# Variants of an antibody Fv against a VapC45 PIN-like domain-containing protein from Verrucomicrobiota

Target sequence: MRIYFDENFSHRIVSGMSEFQKAKPSEGISVIWTPDEFGKGAKDEEWSIVLTQDINIHRTRAQWEMCQQNKIGIFFFKPPRAGWSHWVIVREVVNRWEEIKLLAKQKRPFGFVIEQRKKKIVPL

Starting Fv (heavy chain HC and light chain LC, each numbered sequentially): VH: QVQLVQSGAEVKKPGASVKVSCKASGYTFTYHNMNWVRQAPGQGLEWIGVIVPKYSKSWLDQKFKDRVTITVDKSTSTAYMELSSLRSEDTAVYYCARIDKYYPYFDYWGQGTLVTVSS VL: EIVLTQSPATLSLSPGERATLSCRASESVEYLDEDLLNWFQQKPGQPPKLLIHAADFLQSGVPSRFSGSGSGTDFTLTISSLEPEDFAVYFCQQAGISVFTFGGGTKVEIK

The two are predicted to dock like this:
Amino acid sequence: MRIYFDENFSHRIVSGMSEFQKAKPSEGISVIWTPDEFGKGAKDEEWSIVLTQDINIHRTRAQWEMCQQNKIGIFFFKPPRAGWSHWVIVREVVNRWEEIKLLAKQKRPFGFVIEQRKKKIVPL
Amino acid sequence: QVQLVQSGAEVKKPGASVKVSCKASGYTFTYHNMNWVRQAPGQGLEWIGVIVPKYSKSWLDQKFKDRVTITVDKSTSTAYMELSSLRSEDTAVYYCARIDKYYPYFDYWGQGTLVTVSS
Amino acid sequence: EIVLTQSPATLSLSPGERATLSCRASESVEYLDEDLLNWFQQKPGQPPKLLIHAADFLQSGVPSRFSGSGSGTDFTLTISSLEPEDFAVYFCQQAGISVFTFGGGTKVEIK
């Protein structure tokens, strides 16, 4: 399973999660920062699970239709209006990681929203 | 610093086509969606469409679907809007506008391109 | 499609006065607990300039005399004390699902 973090996550957060996930190699999960793949010829069929902070992922018809057609699973981290502070977004990603991995097993396409003040990850 | 620099003014005859360019600098081009908006003289603003440069996918307002093509060239960080079958009512200033990375608001605008359609 | 109705069409005021501009949406502009309504200022020969997004969030570099309020369908832009540079046209814009629409504008002019 390949879990991609979109460019609106810092590379450092993604690298940190990648190193944490490497402690569980039997789970078969790769953690990738999307910009690291743009220059390497990655194919659309390799982009199965995408984590993003971009509210436009669902709201922009062109982006949403592309995700649906390519069978992509989306986890949308809804940013607060003032944006995430560094340690708050780190905490959210870590605290939600096990539930994200569980939900990511669902048949694609799917969409979920993660909100700081809501305990449950809910469908878009 | 973010800049959107558009191509110069154009004078066209009815039935012709026009292609307006919008060159982006000061940010990573594929990280932001690009929109096109027009304003006829003395009129309000009218949204034309959006392109997602990362995927080269666009969405148009229904009234422009048959006449507008929006494209990007990622290698030059440039967006294009082509309007065909021009009519006199297409006379307007055409703007490119960038959407914020997180929320759907137009944070930077090009200087505008006047397209005049006259016989 | 969401229609935005701005009122008044023209607001004639003097420097130092308070300006109150209204924008009414035909449907709620709420999406994921945010009111996706933006306010722009436009001067002749210039592109629009973003002042406020998400109904009440002031853009960086915009003077604090500008404020936004409202929710759902009824929104207000307030300029607490007009400066000479504030005499311009103001547009609201909704960023609802799939399309963007603009209000017809309110011209703020010198009395």
């Amino acid at each position: 399973m390949r879990i991609y973090f979109d460019e609106n996550f810092s590379h450092r957060i993604v690298s940190g999660m990648s190193e944490f996930q490497k402690a569980k190699p039997s789970e078969g999960i790769s953690v990738i920062w999307t910009p690291d793949e743009f220059g390497k010829g990655a194919k659309d069929e390799e982009w199965s699970i995408v984590l993003t902070q971009d509210i436009n992922i669902h709201r922009t018809r062109a982006q949403w239709e592309m995700c649906q057609q390519n069978k992509i699973g989306i986890f949308f981290f809804k940013p607060p209006r003032a944006g995430w502070s560094h340690w708050v977004i780190v905490r959210e990603v870590v605290n939600r990681w096990e539930e994200i991995k569980l939900l990511a097993k669902q048949k694609r396409p799917f969409g979920f929203v993660i909100e700081q003040r809501k305990k449950k990850i809910v469908p878009l | 610093q973010v800049q959107l620099v558009q191509s110069g003014a154009e004078v066209k005859k009815p039935g012709a086509s026009v292609k307006v360019s919008c060159k982006a600098s000061g940010y990573t081009f594929t990280y932001h969606n690009m929109n096109w908006v027009r304003q006829a003289p003395g009129q309000g603003l009218e949204w034309i469409g959006v392109i997602v440069p990362k995927y080269s996918k666009s969405w148009l307002d229904q009234k422009f679907k048959d006449r507008v093509t929006i494209t990007v060239d990622k290698s030059t960080s440039t967006a294009y809007m082509e309007l065909s079958s021009l009519r006199s009512e297409d006379t307007a200033v055409y703007y490119c506008a960038r959407i914020d990375k997180y929320y759907p608001y137009f944070d930077y605008w090009g200087q505008g391109t006047l397209v005049t359609v006259s016989s | 499609e969401i229609v935005l109705t701005q009122s008044p069409a023209t607001l004639s005021l003097s420097p130092g006065e308070r300006a109150t501009l209204s924008c009414r949406a035909s449907e709620s502009v709420e999406y994921l607990d945010e009111d996706l309504l933006n306010w722009f200022q436009q001067k002749p020969g210039q592109p629009p300039k973003l002042l406020i997004h998400a109904a009440d969030f002031l853009q960086s570099g915009v003077p604090s005399r500008f404020s936004g309020s409202g929710s759902g369908t009824d929104f207000t832009l307030t300029i607490s004390s007009l400066e000479p540079e504030d005499f311009a046209v103001y547009f609201c814009q909704q960023a609802g699902i799939s399309v963007f629409t603009f209000g017809g504008g309110t011209k703020v002019e010198i009395k």

All structures and outcomes were computed, and none was confirmed by experiment.

## 1. HC Y55F / LC L32G

In the starting design, the first reference, HC Tyr55 (CDR-H2) lay against target Met66, and LC Leu32 (CDR-L1) against target Phe76, Lys78 and Leu124. The variant was predicted to bind less tightly than the reference. HC Phe55 kept Met66 and added target Trp47, whereas LC Gly32 made no stable contact. Removing leucine from a largely hydrophobic patch was the likelier cost, although neither edit was tested alone.

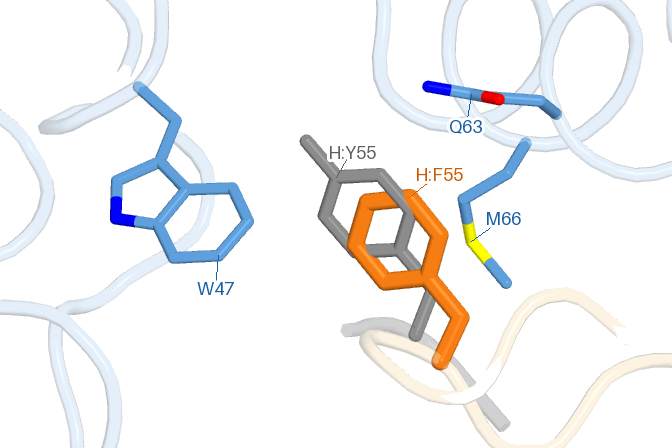
HC Y55F near target Trp47, Gln63 and Met66, with the old side chain gray, the new one orange and target residues blue. In every panel, a dashed line is a polar contact in that particular model; some don't hold up in repeat predictions, and the text doesn't count them.

## 2. HC Y102R

HC Tyr102 (CDR-H3) contacted target Asn8, Gln53 and Pro79 and formed a main-chain hydrogen bond with Ile55. The variant's predicted grip neither tightened nor loosened. Arginine lost Asn8 but kept the rest, suggesting that an aromatic ring was not required here. The edit was not retained.

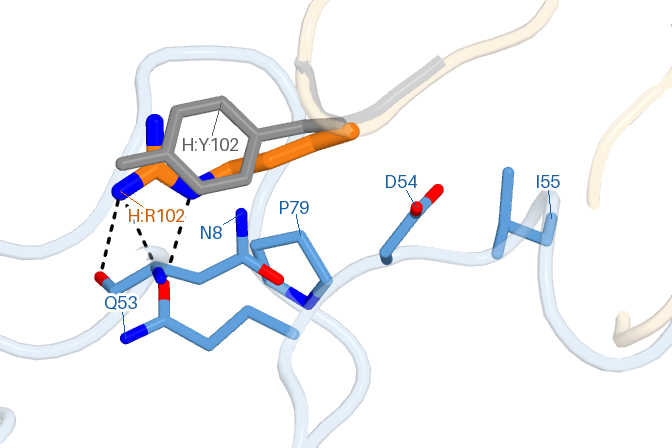
HC Y102R with target Asn8, Gln53, Asp54, Ile55 and Pro79.

## 3. HC Y103F / LC F57S

HC Tyr103 (CDR-H3) rested on target Pro79 and hydrogen-bonded to its backbone, while LC Phe57 (CDR-L2) covered target Arg81 and Ala82. Under these edits, the modelled interface became neither stronger nor weaker. HC Phe103 still touched Pro79, and LC Ser57 had no lasting contact. Both the tyrosine hydroxyl and the LC ring appeared dispensable, but the reference stood.

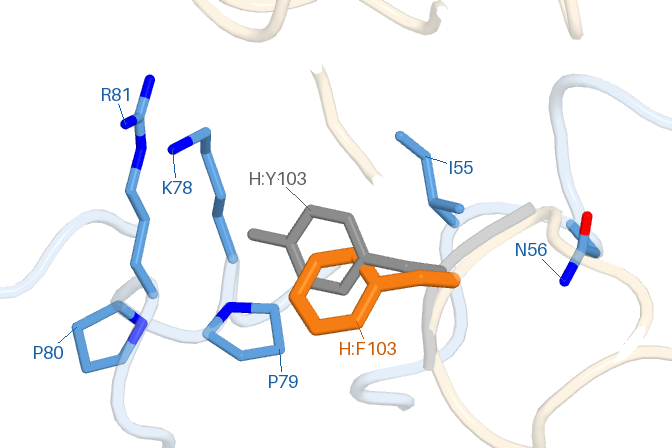
HC Y103F with target Ile55, Asn56 and Lys78 through Arg81.

## 4. HC Y102Q

This edit again replaced HC Tyr102, which touched target Asn8, Gln53 and Pro79. It was predicted to favor binding, and the variant became the reference. Glutamine preserved the Pro79 contact and the main-chain bond to Ile55, and added a hydrogen bond to Gln53. Its amide probably suited that polar neighbor in reach and geometry, since neither tyrosine nor arginine had made this bond.

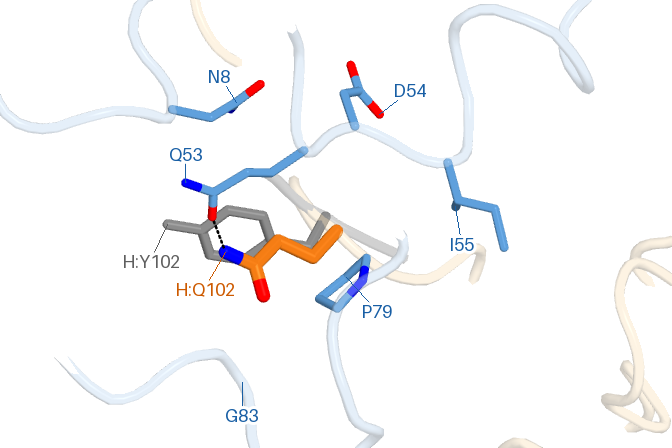
HC Y102Q with target Asn8, Gln53, Asp54, Ile55, Pro79 and Gly83.

## 5. LC D33P / LC F100L

LC Asp33 (CDR-L1) formed a salt bridge with target Lys118 but sat near the like-charged Glu115. LC Phe100 (CDR-L3) lay against target Arg59. The variant was expected to bind less tightly than the reference. The binder shifted, with the LC Pro33 backbone bonding to target Lys78 and LC Leu100 meeting His58, and HC contacts with target Gln63 and Phe38 disappeared. Relieving the charge repulsion apparently did not offset these losses.

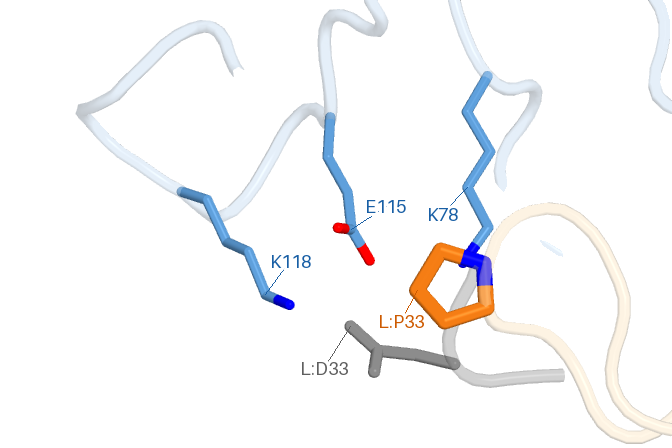
LC D33P with target Lys78, Glu115 and Lys118.

## 6. LC S98D

LC Ser98 (CDR-L3) shared a main-chain hydrogen bond with target Arg59. The variant's computed grip was essentially unchanged, and the edit was not kept. Aspartate retained that bond, touched target Arg61 and bonded to its backbone. However, LC Gly96 lost its own bond to Arg59, which may have cancelled the gain.

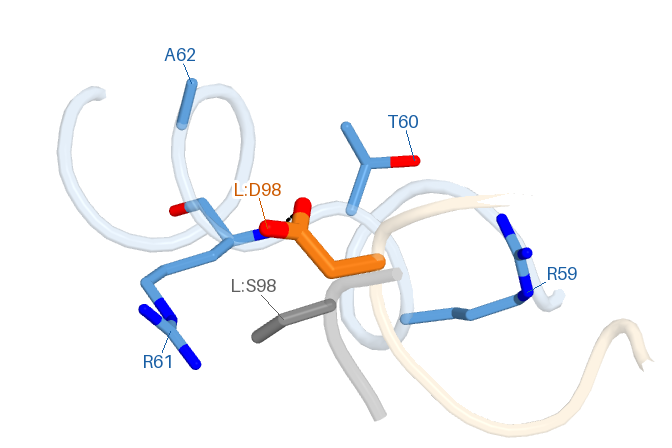
LC S98D with target Arg59 through Ala62.

## 7. HC Y55I / HC Y103L

HC Tyr55 contacted target Met66, and HC Tyr103 lay on target Pro79 and Arg81, bonding to the Pro79 backbone. With these edits, the predicted interface became neither stronger nor weaker, and the reference stood. HC Ile55 kept Met66, HC Leu103 kept Pro79, and HC Gln102 gained contact with target Trp84. Aliphatic side chains thus seemed adequate against the methionine and proline.

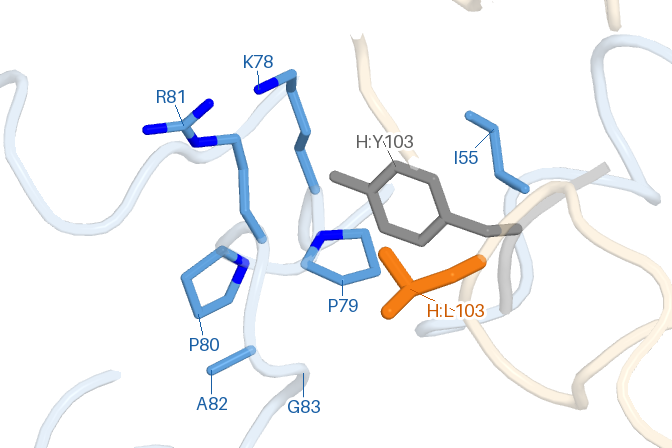
HC Y103L with target Ile55 and Lys78 through Gly83.

## 8. HC Y103D / LC Y31N

HC Tyr103 covered target Pro79 and Arg81, while LC Tyr31 (CDR-L1) packed against target Ile55 and His58 and hydrogen-bonded to the latter. The pair was predicted to disfavor binding strongly. No reliable binding arrangement emerged, so new contacts could not be assigned. Replacing two rings with short polar groups probably removed too much packing, although their separate effects were unknown.

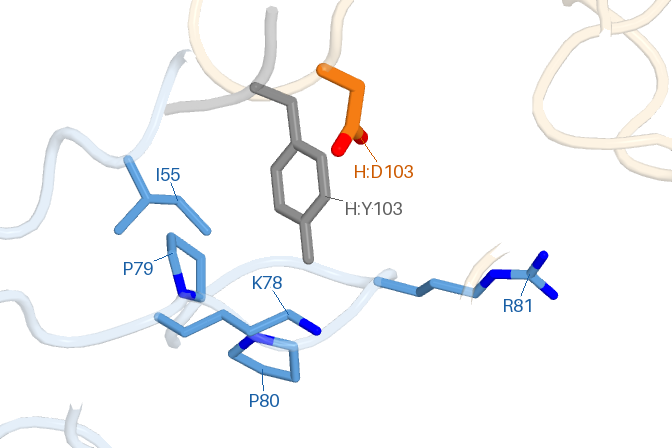
HC Y103D with target Ile55 and Lys78 through Arg81.

## 9. HC Y31T

HC Tyr31 (CDR-H1) touched target Glu7. The variant was predicted to bind about as tightly as the reference and was not retained. Threonine still reached Glu7, suggesting little need for the ring. Elsewhere, HC contacts with target Gln63 and Arg61 were lost, while LC His53 engaged target Arg81.

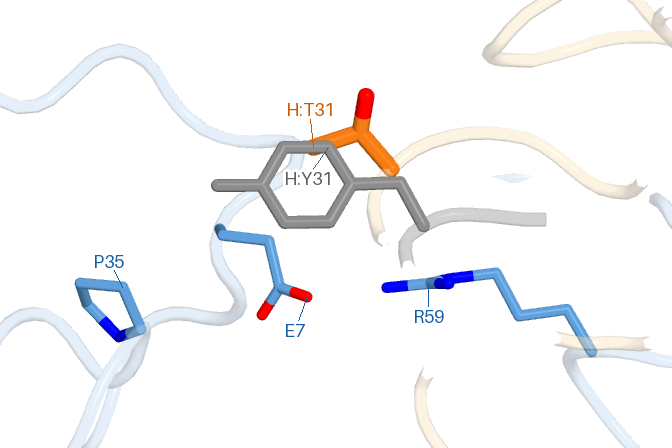
HC Y31T with target Glu7, Pro35 and Arg59.

## 10. HC K101N / LC A95W

HC Lys101 (CDR-H3) only grazed target Glu7, Asn8 and Asp54, and the backbone of LC Ala95 (CDR-L3) bonded to target Arg59. The variant's modelled grip loosened. HC Asn101 remained peripheral. LC Trp95 engaged target Arg59 and Thr60, but HC Pro104 and LC Phe100 both lost Arg59. The indole may have displaced existing packing, and removing a positive charge near two acidic residues may also have contributed.

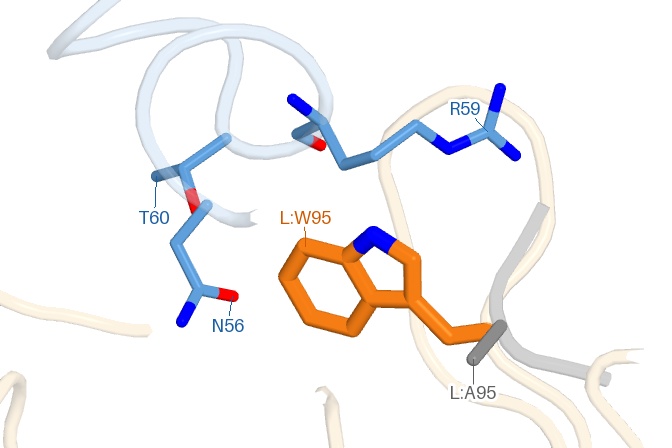
LC A95W with target Asn56, Arg59 and Thr60.

## 11. LC L32P / LC F57Y

LC Leu32 sat against target Phe76, Lys78, Val113 and Leu124, and LC Phe57 against target Arg81 and Ala82. Under these edits, the predicted interface became much weaker. LC Tyr57 kept both partners, whereas LC Pro32 held none consistently. As with glycine in variant 1, the vacated hydrophobic patch was the probable cause, perhaps compounded by proline's constraint on the loop.

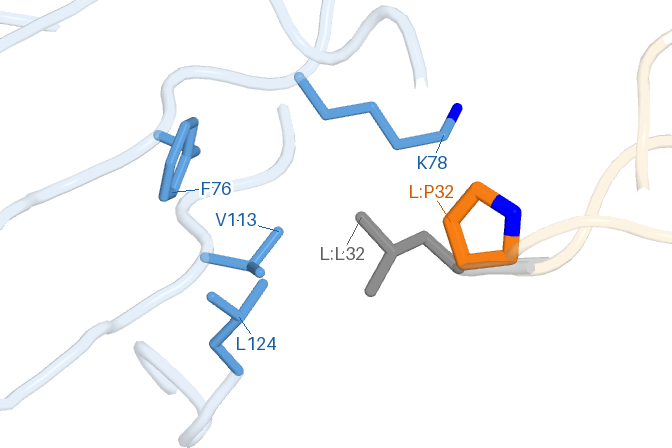
LC L32P with target Phe76, Lys78, Val113 and Leu124.

## 12. HC K54R / LC Y31Q

HC Lys54 (CDR-H2) formed salt bridges with target Asp6 and Glu7 and touched Phe38, while LC Tyr31 engaged target Ile55 and His58. The pair was predicted to disfavor binding. The binder moved, leaving HC Arg54 against Glu7 without either salt bridge and LC Gln31 just brushing target Ile55 and Arg61. Conserving the charge did not conserve the ion pairs, and the missing ring offered a second plausible cause.

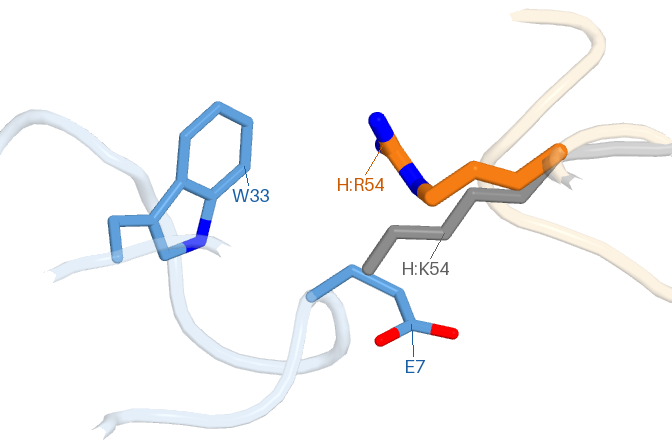
HC K54R with target Glu7 and Trp33, with the earlier binder superposed on the new pose.

## 13. HC P104K

HC Pro104 (CDR-H3) nestled against target Ile55 and Arg59. The variant was predicted to bind far less tightly than the reference, and no dependable pose was obtained. Lysine would have placed a long, positive side chain beside an isoleucine and an arginine. Proline may also have been needed to hold the loop's shape.

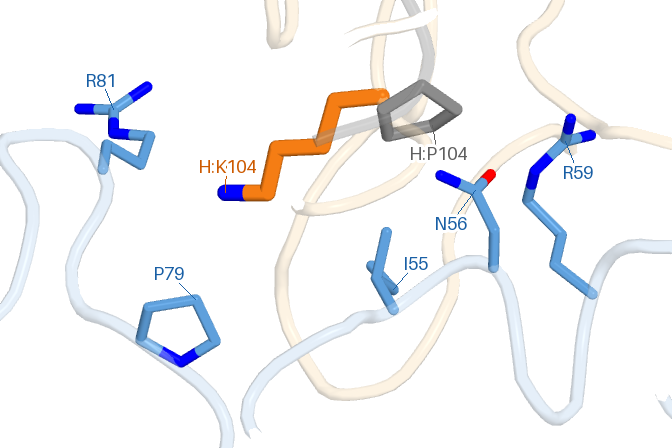
HC P104K superposed on the earlier pose, with target Ile55, Asn56, Arg59, Pro79 and Arg81.

## 14. LC G96A / LC S98E

LC Gly96 and LC Ser98, both in CDR-L3, bonded to target Arg59 through their backbones. The variant's predicted grip tightened, and it became the reference, retaining HC Y102Q. LC Ala96 kept its bond. LC Glu98 instead packed against target Thr60 and bonded to Arg61 through both main chain and side chain. Glutamate may have fitted better than the shorter aspartate of variant 6, or alanine may have steadied the loop; neither edit was isolated.

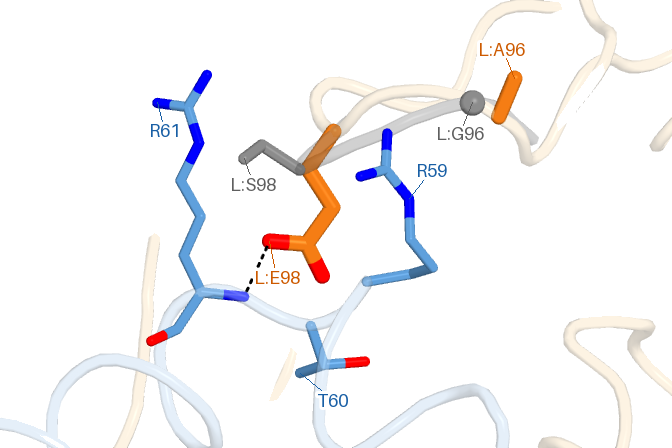
LC G96A / LC S98E with target Arg59, Thr60 and Arg61.

## 15. LC L36F / LC E98Y

LC Leu36 (CDR-L1) made slight contact with target Ile55, and LC Glu98 engaged target Thr60 and Arg61. With these edits, the computed interface became weaker. LC Phe36 packed against Ile55, while LC Tyr98 met target Ile57, His58 and Arg61, its backbone bonding to His58. The added bulk apparently did not compensate for losing the hydrogen bonds to Arg61 and HC contacts with target Ala62 and Gln63.

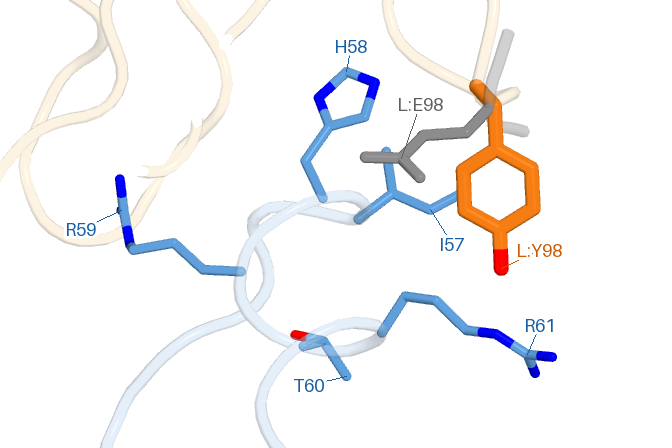
LC E98Y with target Ile57 through Arg61.

## 16. HC Y31N / HC Q102I

HC Tyr31 touched target Glu7, and HC Gln102 hydrogen-bonded to target Gln53 beside Pro79. The pair was predicted to disfavor binding. HC Asn31 kept Glu7. HC Ile102 contacted target Asn8, Gln53 and Pro79 and retained the main-chain bond to Ile55, but could not hydrogen-bond through its side chain. That was the likelier cost, as HC position 31 had already tolerated threonine.

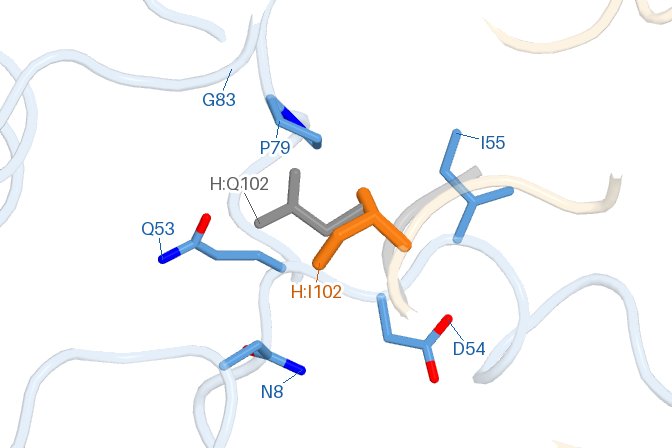
HC Q102I with target Asn8, Gln53, Asp54, Ile55, Pro79 and Gly83.

## 17. HC Q102L / LC Y31Q

HC Gln102 bonded to target Gln53, while LC Tyr31 lay across target Ile55, His58 and Arg59, bonding to His58. The variant was predicted to bind less tightly than the reference. HC Leu102 packed like isoleucine, again without the Gln53 bond, and LC Gln31 scarcely reached Ile55. Either loss could have explained the result.

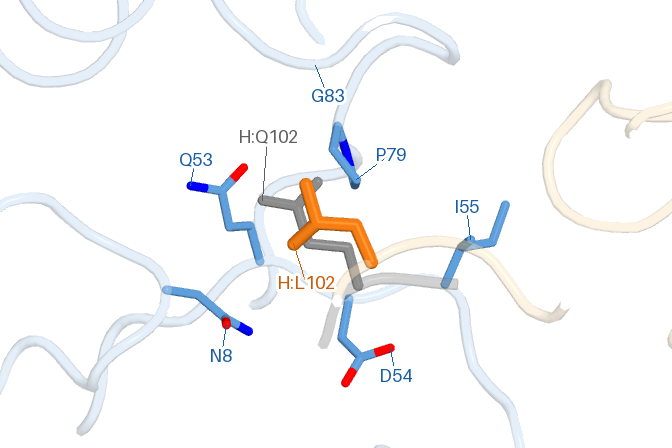
HC Q102L with target Asn8, Gln53, Asp54, Ile55, Pro79 and Gly83.

## Final design and target preferences

Variant 14, carrying HC Y102Q / LC G96A / LC S98E, was the best overall. It was predicted to bind far more tightly than the starting design, with moderate confidence in the modelled interface.

Final Fv: VH: QVQLVQSGAEVKKPGASVKVSCKASGYTFTYHNMNWVRQAPGQGLEWIGVIVPKYSKSWLDQKFKDRVTITVDKSTSTAYMELSSLRSEDTAVYYCARIDKQYPYFDYWGQGTLVTVSS VL: EIVLTQSPATLSLSPGERATLSCRASESVEYLDEDLLNWFQQKPGQPPKLLIHAADFLQSGVPSRFSGSGSGTDFTLTISSLEPEDFAVYFCQQAAIEVFTFGGGTKVEIK

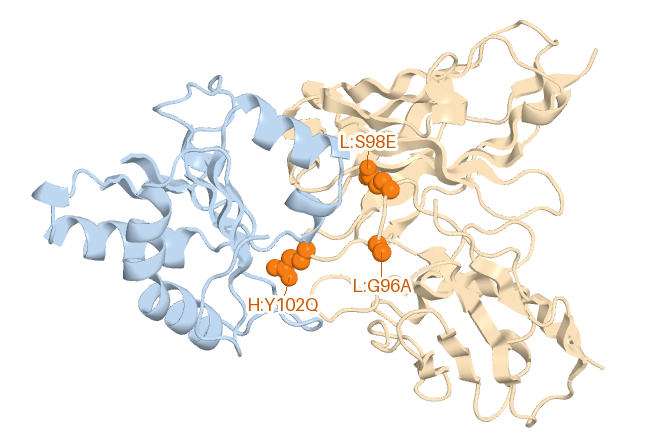
The final complex, with the target pale blue, the binder pale orange and side chains differing from the start as orange spheres.

The predictions favored an interface carried by CDR-H3, CDR-L1 and CDR-L3. The clearest preferences, each from a single edit, were glutamine at HC 102 to bond with target Gln53, and proline rather than lysine at HC 104 beside Ile55. Paired edits supported leucine at LC 32 for the hydrophobic patch around target Phe76 and Val113, tyrosine at LC 31 against Ile55 and His58, and LC Ala96 with LC Glu98 along target Arg59 to Arg61. More tentatively, they favored keeping HC Lys54 opposite target Glu7 and LC Asp33 opposite Lys118.

HC 55 and HC 103 accepted other hydrophobic side chains, and HC 31 and LC 57 tolerated smaller polar ones. The predictions argued against glycine or proline at LC 32, amides at LC 31, aliphatic residues at HC 102, aspartate at HC 103 and bulky aromatics at LC 95 or LC 98, although each appeared only alongside a second edit.